# Nanobody edits against an RHS repeat protein

The target was an RHS repeat protein from Pseudomonadota, possibly a single domain of it.

Target sequence: MDDKYSYDDYYLSYSGARLPLNMVNRLTAEDIHNRNTFFGVNRDEDGRIVLIHKRVYGAIELSHSYSYDAAGRLAGAEIIGADEDGRRLEFGSDGSIISDEEFEPDG

Starting nanobody, numbered sequentially along the chain: QVQLQESGGGLVQAGGSLRLSCAASGSISRILEMTWYRQAPGKQREWVATMNYIGRINYASSVEGRFTLSRDNAKNTVYLQMNSLKPEDTAVYYCNLETIRGEYWGQGTQVTVSS

Predicted starting complex, target first:
Amino acid sequence: MDDKYSYDDYYLSYSGARLPLNMVNRLTAEDIHNRNTFFGVNRDEDGRIVLIHKRVYGAIELSHSYSYDAAGRLAGAEIIGADEDGRRLEFGSDGSIISDEEFEPDG
Amino acid sequence: QVQLQESGGGLVQAGGSLRLSCAASGSISRILEMTWYRQAPGKQREWVATMNYIGRINYASSVEGRFTLSRDNAKNTVYLQMNSLKPEDTAVYYCNLETIRGEYWGQGTQVTVSS
């Protein structure tokens, strides 16, 4: 069965405000066939989230990408939403935000 | 405004190879997903391959193992390497780029594989 999407996992929603997003209400690949809205997630070899897309009627309305340091701690995040500039975050080893920059995803 | 230009199509014998390119020009939002589709005369458009922003790639079963999707971020260009071509691969190939602001389509490039 051919599936255009390259996501490792699918979810209905997320909870809370932490990063990486806490994805909840897991869906199967078959579940998304008849849904207008879902989240697709990619993970690295250690199971950590590296990409989240919110899909609404096929369009990507929200994108998060994450990077991790050698110890597996969140080191960076890029957040792109439909109605705002992108945000690029860098995290220190203690989890503090050490950089929070806006960037223009429109070029 | 954004323009997509596919190139690299042409006539090739069965078993041969072609490399398609898709280049975006102009001001474009961050590319979140890149997809190739194809359409043979009288048939529905068929998904071929997709690469997301972090480089994860998925292929249609009919082309897996023969086609390779890649990109050159410095040139803002997406490539489709097509090996072991079959007459069944004959089609117009279309590049699609998905951004946070919408999607963009190229005009297509013809690939013809003779037996």

All structures and outcomes here came from computation, and none was measured in an experiment.

## Trial 1: p.Asn58Tyr

In the binder's CDR2, p.Asn58Tyr was predicted to be damaging relative to the starting design. Asn58 had hydrogen-bonded to the backbone of target Asp3 and Tyr5 and rested against Ser6. The tyrosine variant could not be placed reliably on the target. A rigid ring may have been a poor fit so close to that backbone.

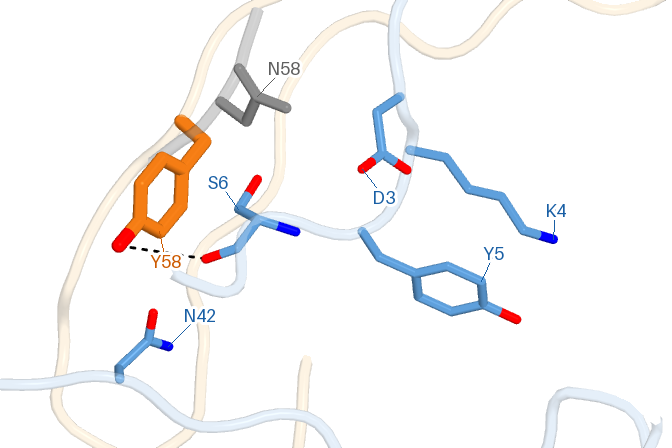
Binder edit p.Asn58Tyr near target Asp3, Tyr5 and Ser6, with the old side chain gray, the new one orange and target residues blue. Each close-up shows one of several predicted models, with close polar atoms joined by dashes; only those that persist from model to model count as bonds in the text.

## Trial 2: p.Arg30Lys

The CDR1 edit p.Arg30Lys was predicted to be tolerated, with no clear gain, and was not kept. Like arginine, lysine formed a salt bridge with target Glu78, lay against Ile80 and sat near the like charge of Arg88. A backbone hydrogen bond to target Pro105 disappeared, while binder Ile100 gained contact with that proline. Either long, positive side chain seemed adequate.

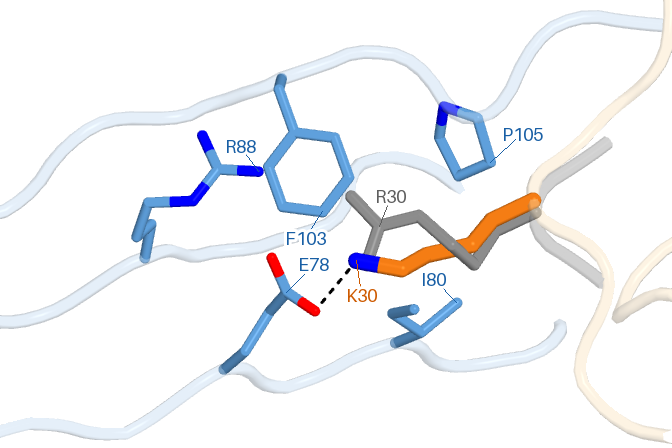
Binder edit p.Arg30Lys with target Glu78, Ile80, Arg88 and Pro105.

## Trial 3: p.Ile28Val

Shortening a CDR1 side chain with p.Ile28Val was predicted to be harmless, and the starting design stayed in place. Both residues only grazed target Pro105 and Asp106, so the missing carbon probably had little to do at the interface.

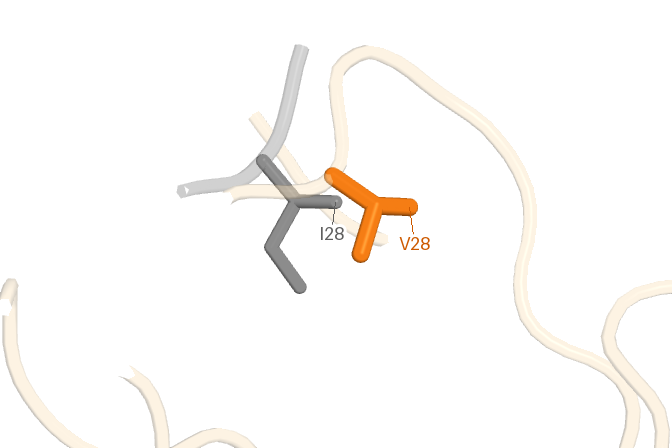
Binder edit p.Ile28Val, with no target residue near enough to be drawn.

## Trial 4: p.Arg56Ser

In CDR2, p.Arg56Ser was predicted to be severely damaging. Arg56 had made a salt bridge with target Asp8, leaned on Asn42 and hydrogen-bonded to the backbone of Arg43. Serine has neither the charge nor the reach for these interactions, which may explain why no dependable model of the complex emerged.

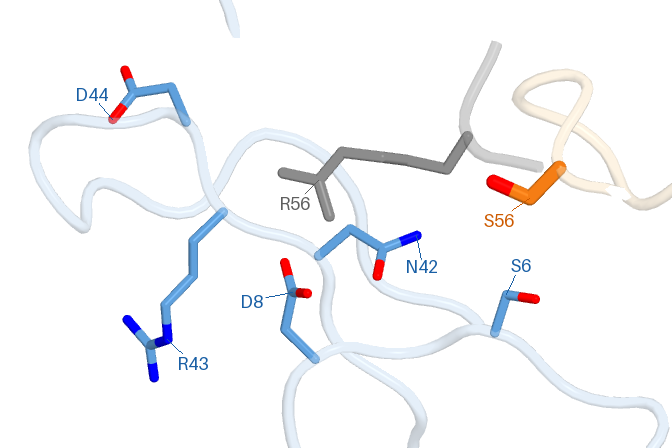
Binder edit p.Arg56Ser with target Asp8, Asn42 and Arg43.

## Trial 5: p.Ile54Leu

The swap p.Ile54Leu, also in CDR2, was predicted to be harmful. Ile54 had nestled against target Asn42, Val50 and Leu51, whereas the leucine variant's placement was uncertain. Leucine is equally large and greasy but branches farther from the backbone, so shape probably mattered at this patch.

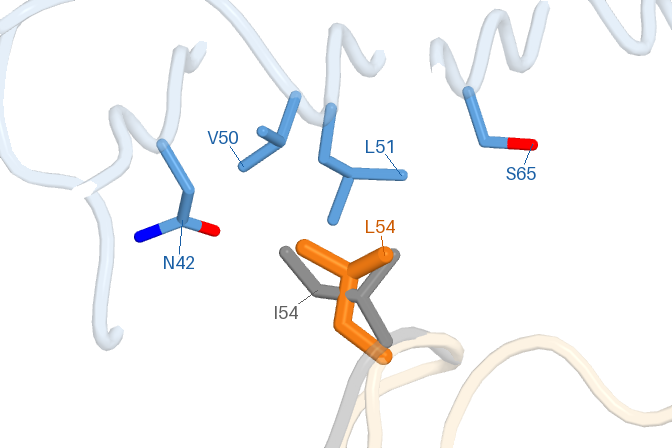
Binder edit p.Ile54Leu with target Asn42, Val50 and Leu51.

## Trial 6: p.Asn58Lys

At CDR2 position 58, p.Asn58Lys was predicted to be advantageous, and this variant became the best design so far. Lysine preserved the hydrogen bonds to the backbone of target Asp3 and Tyr5 and the contact with Ser6, and added a salt bridge with Asp3. Binder Arg101 also gained a hydrogen bond to the backbone of target Gly81. A flexible, positive donor appeared to suit this acidic loop better than neutral asparagine or bulky tyrosine.

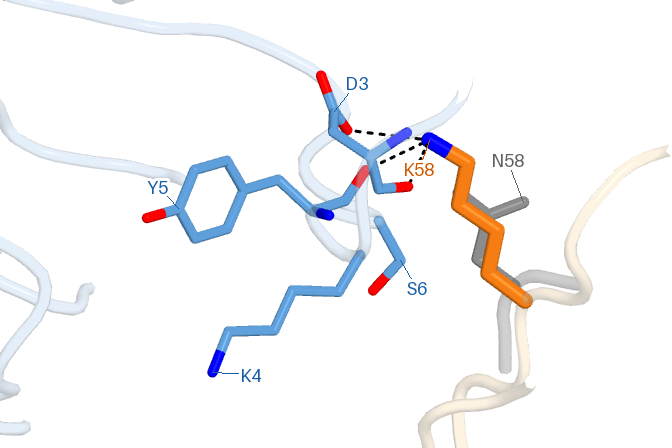
Binder edit p.Asn58Lys with target Asp3, Tyr5 and Ser6.

## Trial 7: p.Ile100Val

Against the new Lys58 design, the CDR3 edit p.Ile100Val was predicted to be damaging. Ile100 had covered target Ile60, Glu61, Ile80, Gly81 and Ala82. Valine held only Ile80 among these and picked up Pro105. Binder Leu32 also lost target Ser63, and binder Arg101 lost its hydrogen bonds to the backbone of target Gly81 and Ala82. The smaller side chain seemed to seat the loop less well in this design.

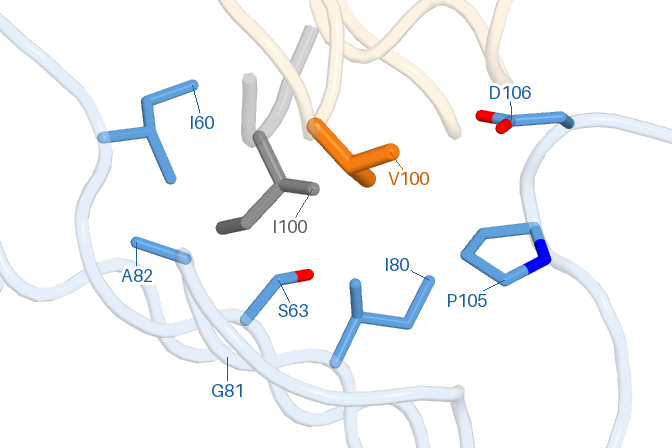
Binder edit p.Ile100Val with target Ile60, Ile80, Gly81, Ala82 and Pro105.

## Trial 8: p.Ile54Thr

Back in CDR2, p.Ile54Thr was predicted to be harmful. Threonine kept contact with target Leu51 but gave up Asn42 and Val50, and a new hydrogen bond from binder Arg56 to the backbone of target Ser6 did not compensate. Threonine branches like isoleucine but is smaller and polar. Together with the leucine result, this suggested that the patch needed both isoleucine's shape and its nonpolar bulk.

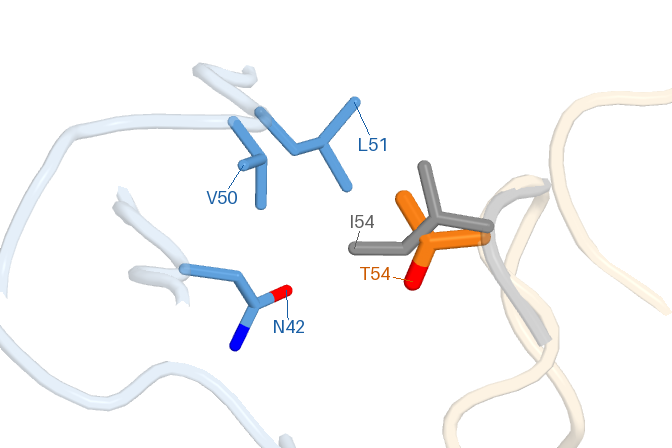
Binder edit p.Ile54Thr with target Asn42, Val50 and Leu51.

## Trial 9: p.Ile100Ser

The prediction for p.Ile100Ser in CDR3 was that it would be very harmful. Isoleucine's broad contact dwindled to a faint brush with target Ile80, Gly81, Ala82 and Asp83, and binder Arg101 again lost its bonds to the Gly81 and Ala82 backbone. New hydrogen bonds from binder Tyr37 to target Lys4 and binder Asn52 to target Ser6 did not rescue the design. A small polar residue probably left this largely nonpolar surface uncovered.

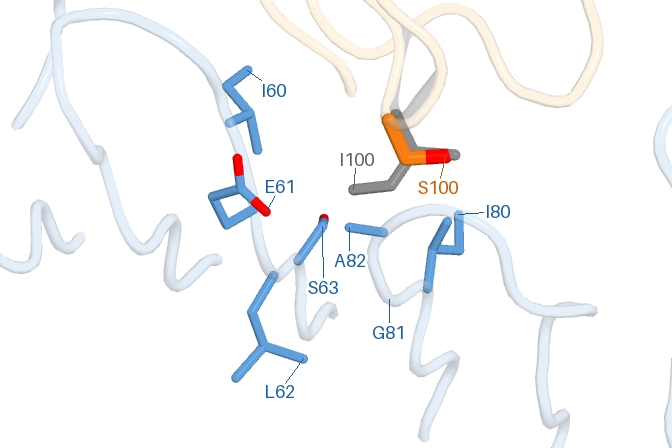
Binder edit p.Ile100Ser with target Ile60, Glu61, Ile80, Gly81 and Ala82.

## Trial 10: p.Arg101Val

Next along CDR3, p.Arg101Val was predicted to be severely damaging. In the best design so far, Arg101 hydrogen-bonded to the backbone of target Gly81, Ala82 and Glu84. Valine's side chain cannot donate such bonds, and the variant found no convincing position on the target. Arginine's reach and multiple donors likely helped secure the loop.

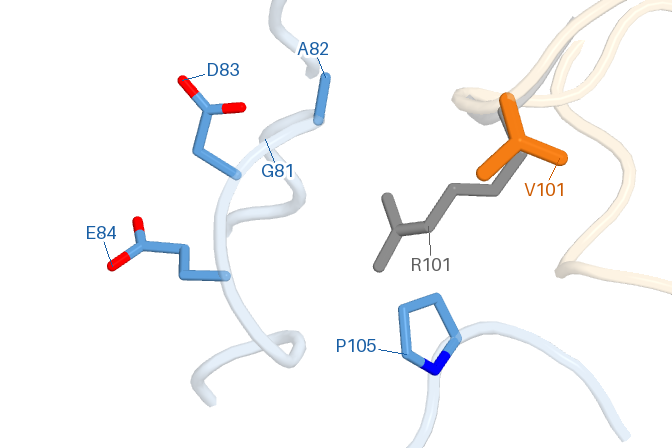
Binder edit p.Arg101Val with target Gly81, Ala82 and Glu84.

## Trial 11: p.Thr50Lys

The CDR2 edit p.Thr50Lys was predicted to be highly damaging. Thr50 had only skimmed target Lys4, and the new complex was too uncertain to interpret. A lost contact would hardly explain so large an effect. More plausibly, lysine crowded the site and brought a positive charge beside that of target Lys4.

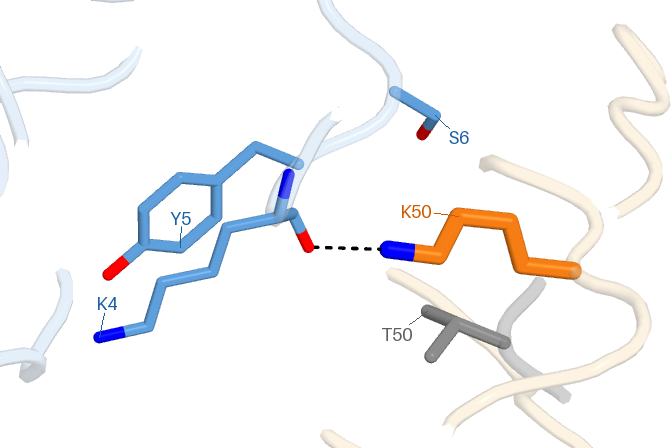
Binder edit p.Thr50Lys with target Lys4, Tyr5 and Ser6.

## Trial 12: p.Ser29Tyr

Enlarging a CDR1 residue with p.Ser29Tyr was predicted to be tolerated, and the best design so far was unchanged. Serine had lain just within reach of target Pro105 and Asp106, and tyrosine pressed against both. Binder Arg101 meanwhile lost its bond to the backbone of target Gly81. Extra contact with the target's tail brought no net benefit.

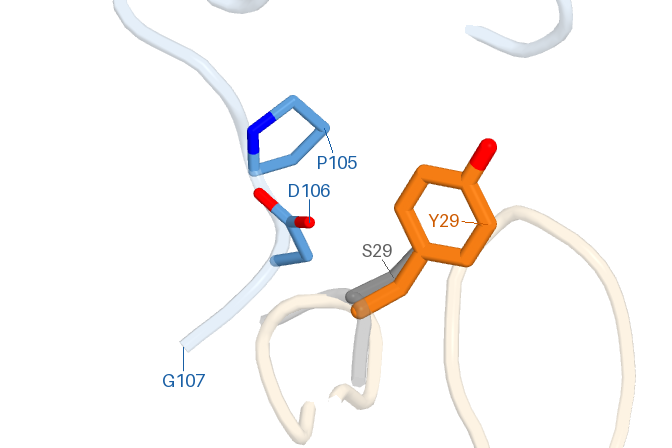
Binder edit p.Ser29Tyr with target Pro105, Asp106 and Gly107.

## Trial 13: p.Tyr53Lys

In CDR2, p.Tyr53Lys was predicted to be helpful, and it joined Lys58 in the best design so far. Tyr53 had rested on target Ser65 and hydrogen-bonded to Glu78. Lysine replaced those contacts with a salt bridge to Glu78. Binder Thr50 also settled against target Lys4, while binder Arg101 lost its bond to the backbone of target Gly81. A flexible, charged side chain may have suited this polar stretch of strand better than a ring.

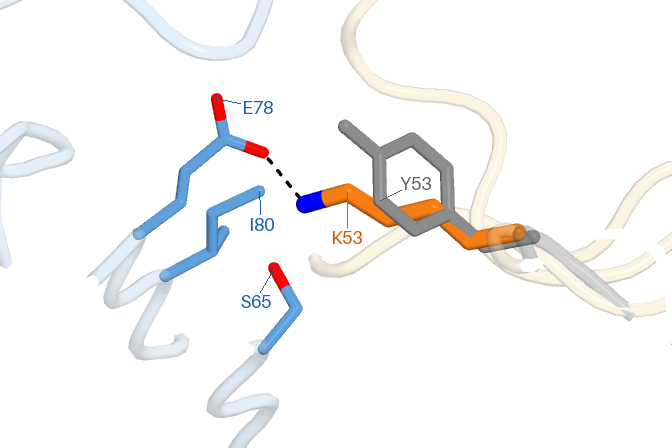
Binder edit p.Tyr53Lys with target Ser65, Glu78 and Ile80.

## Trial 14: p.Thr50Phe

Made in the Lys53 and Lys58 design, the CDR2 edit p.Thr50Phe was predicted to be harmful. Phenylalanine touched target Lys4 as threonine had, but the surrounding contacts changed. Binder Thr35 and Tyr37 gained hydrogen bonds to target Lys4, and binder Glu33 met target His53. However, the salt bridges from binder Glu33 to target Lys4 and binder Lys58 to target Asp3 broke, and binder Asn52 left target Leu51. Since lysine had also fared badly here, bulk at position 50 probably disturbed its neighbors.

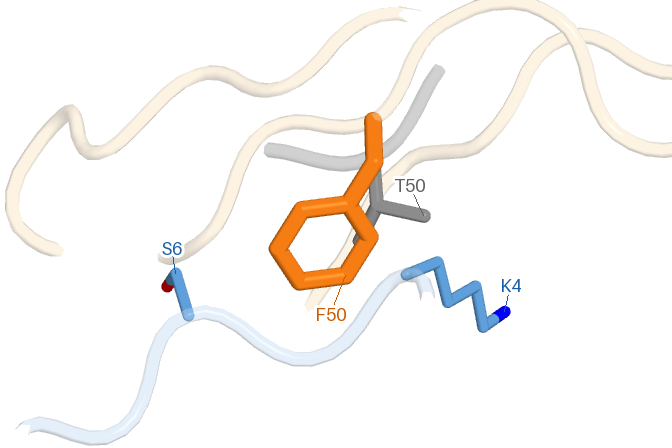
Binder edit p.Thr50Phe with target Lys4 and Ser6.

## Trial 15: p.Ser29Gly

Removing a CDR1 side chain with p.Ser29Gly was predicted to be harmless, but was not carried forward. Serine had grazed target Pro105, and glycine was similarly marginal beside Pro105, Asp106 and Gly107. Binder Arg101 traded its bond to the backbone of target Ala82 for contact with Asp106. With both tyrosine and glycine tolerated, position 29 seemed to contribute little.

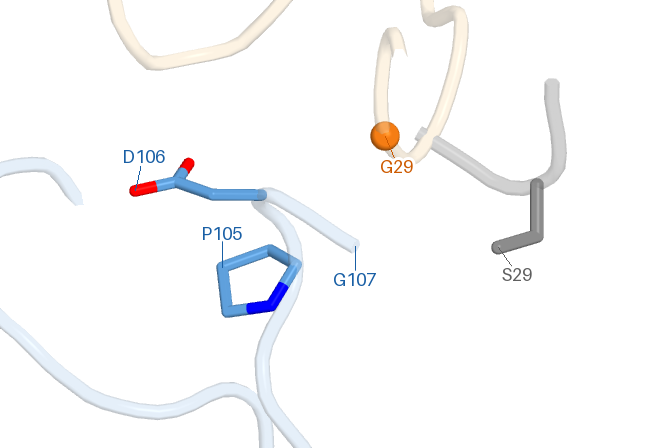
Binder edit p.Ser29Gly with target Pro105, Asp106 and Gly107, the old binder overlaid on the new pose.

## Trial 16: p.Lys53Glu

The CDR2 charge reversal p.Lys53Glu was predicted to be advantageous, so Glu53 with Lys58 became the best design so far. The salt bridge to target Glu78 was lost. Glutamate instead hydrogen-bonded to target His53 and Ser63 and lay against Leu51, which binder Asn52 no longer touched. Both charges had now improved on tyrosine, so positive charge alone could not define this site. Each flexible side chain apparently found its own polar partners, with glutamate finding the more favorable arrangement.

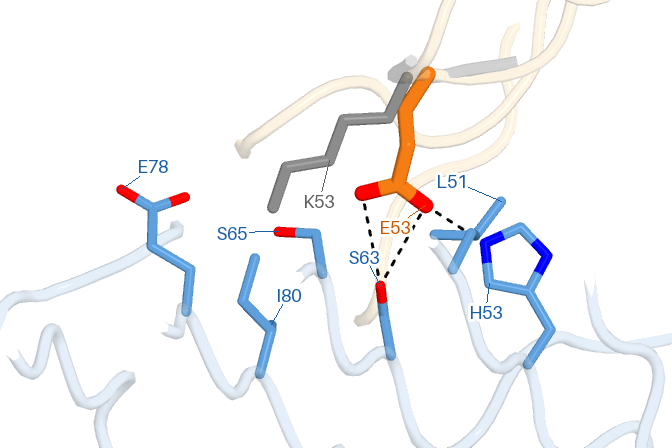
Binder edit p.Lys53Glu with target Leu51, His53, Ser63 and Glu78.

## Trial 17: p.Ile100Val

Repeated in the Glu53 design, p.Ile100Val was predicted to be tolerated, though without a gain, so isoleucine stayed. Valine lost target Ile60 and Glu61 but retained Ile80, Gly81 and Ala82, and none of the knock-on losses of trial 7 appeared. The designs differed only at binder position 53, so Glu53 may have steadied the complex enough to accommodate a shorter CDR3 side chain.

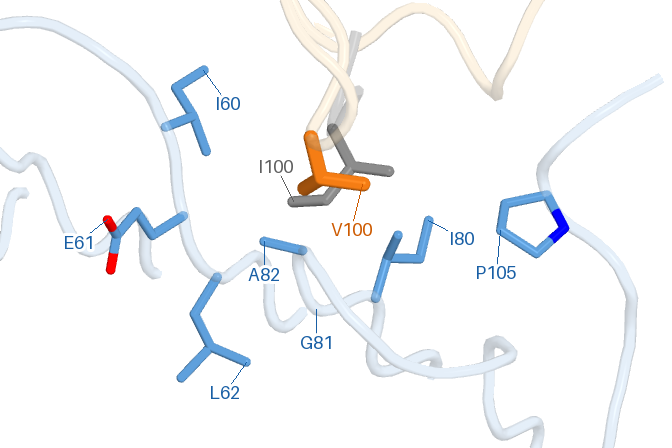
Binder edit p.Ile100Val with target Ile60, Glu61, Ile80, Gly81 and Ala82.

## Trial 18: p.Arg56Ser

In the same Glu53 design, p.Arg56Ser was again predicted to be severely damaging. Arginine's interactions with target Asp8, Asn42 and Arg43 gave way to a hydrogen bond with the backbone of Ser6. The binder shifted, separating its Leu32 from target Ser63 and costing both its Glu33 salt bridge and its Thr50 contact with target Lys4. Arg56 appeared to be an anchor that the gains elsewhere could not replace.

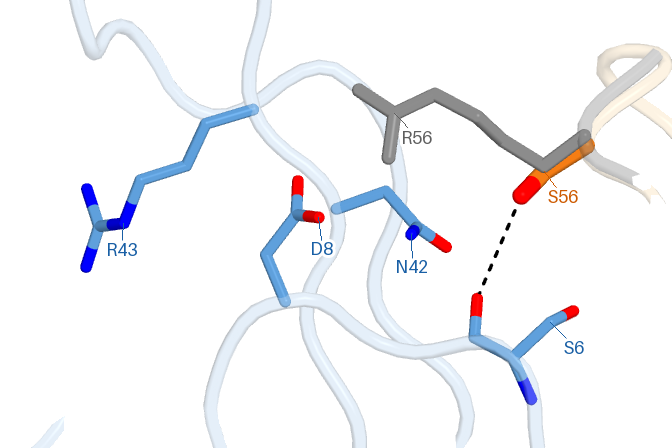
Binder edit p.Arg56Ser with target Ser6, Asp8, Asn42 and Arg43.

## The final design and what the predictions favored

The best design overall came from trial 16 and carried p.Tyr53Glu + p.Asn58Lys. It was predicted to be far better than the start, with a confidently modelled interface.

Final sequence: QVQLQESGGGLVQAGGSLRLSCAASGSISRILEMTWYRQAPGKQREWVATMNEIGRIKYASSVEGRFTLSRDNAKNTVYLQMNSLKPEDTAVYYCNLETIRGEYWGQGTQVTVSS

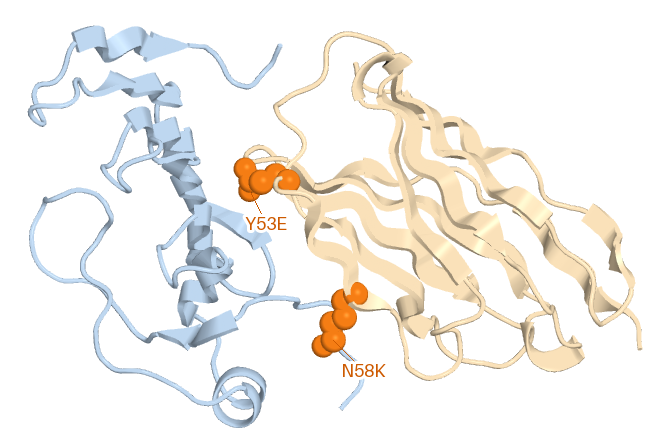
The whole final complex, with the target pale blue, the binder pale orange and side chains that differ from the start as orange spheres.

The predictions favored keeping two binder arginines: Arg56 against target Asp8, Asn42 and Arg43, and Arg101 beside the target's Ala82 backbone and Asp106. They also favored two nonpolar contacts. Position 54 did best with isoleucine against target Asn42 and Leu51. Position 100 needed a hydrophobic side chain over target Ile80, Gly81 and Ala82, with isoleucine more dependable than valine.

The gains came from flexible, charged CDR2 residues: lysine at 58 facing target Asp3, and glutamate at 53 facing target His53 and Ser63. Binder Glu33 and Glu98 paired with target Lys4 and Arg55 in the final model, and framework Trp47 and Ser61 met the target's N-terminal loop, but none of these was varied. In CDR1, position 30 accepted arginine or lysine opposite target Glu78, while the edits at 28 and 29 made little difference.

The predictions argued against large residues at binder position 50, tyrosine at 58, leucine or threonine at 54, serine at 100, and short, uncharged replacements for Arg56 or Arg101.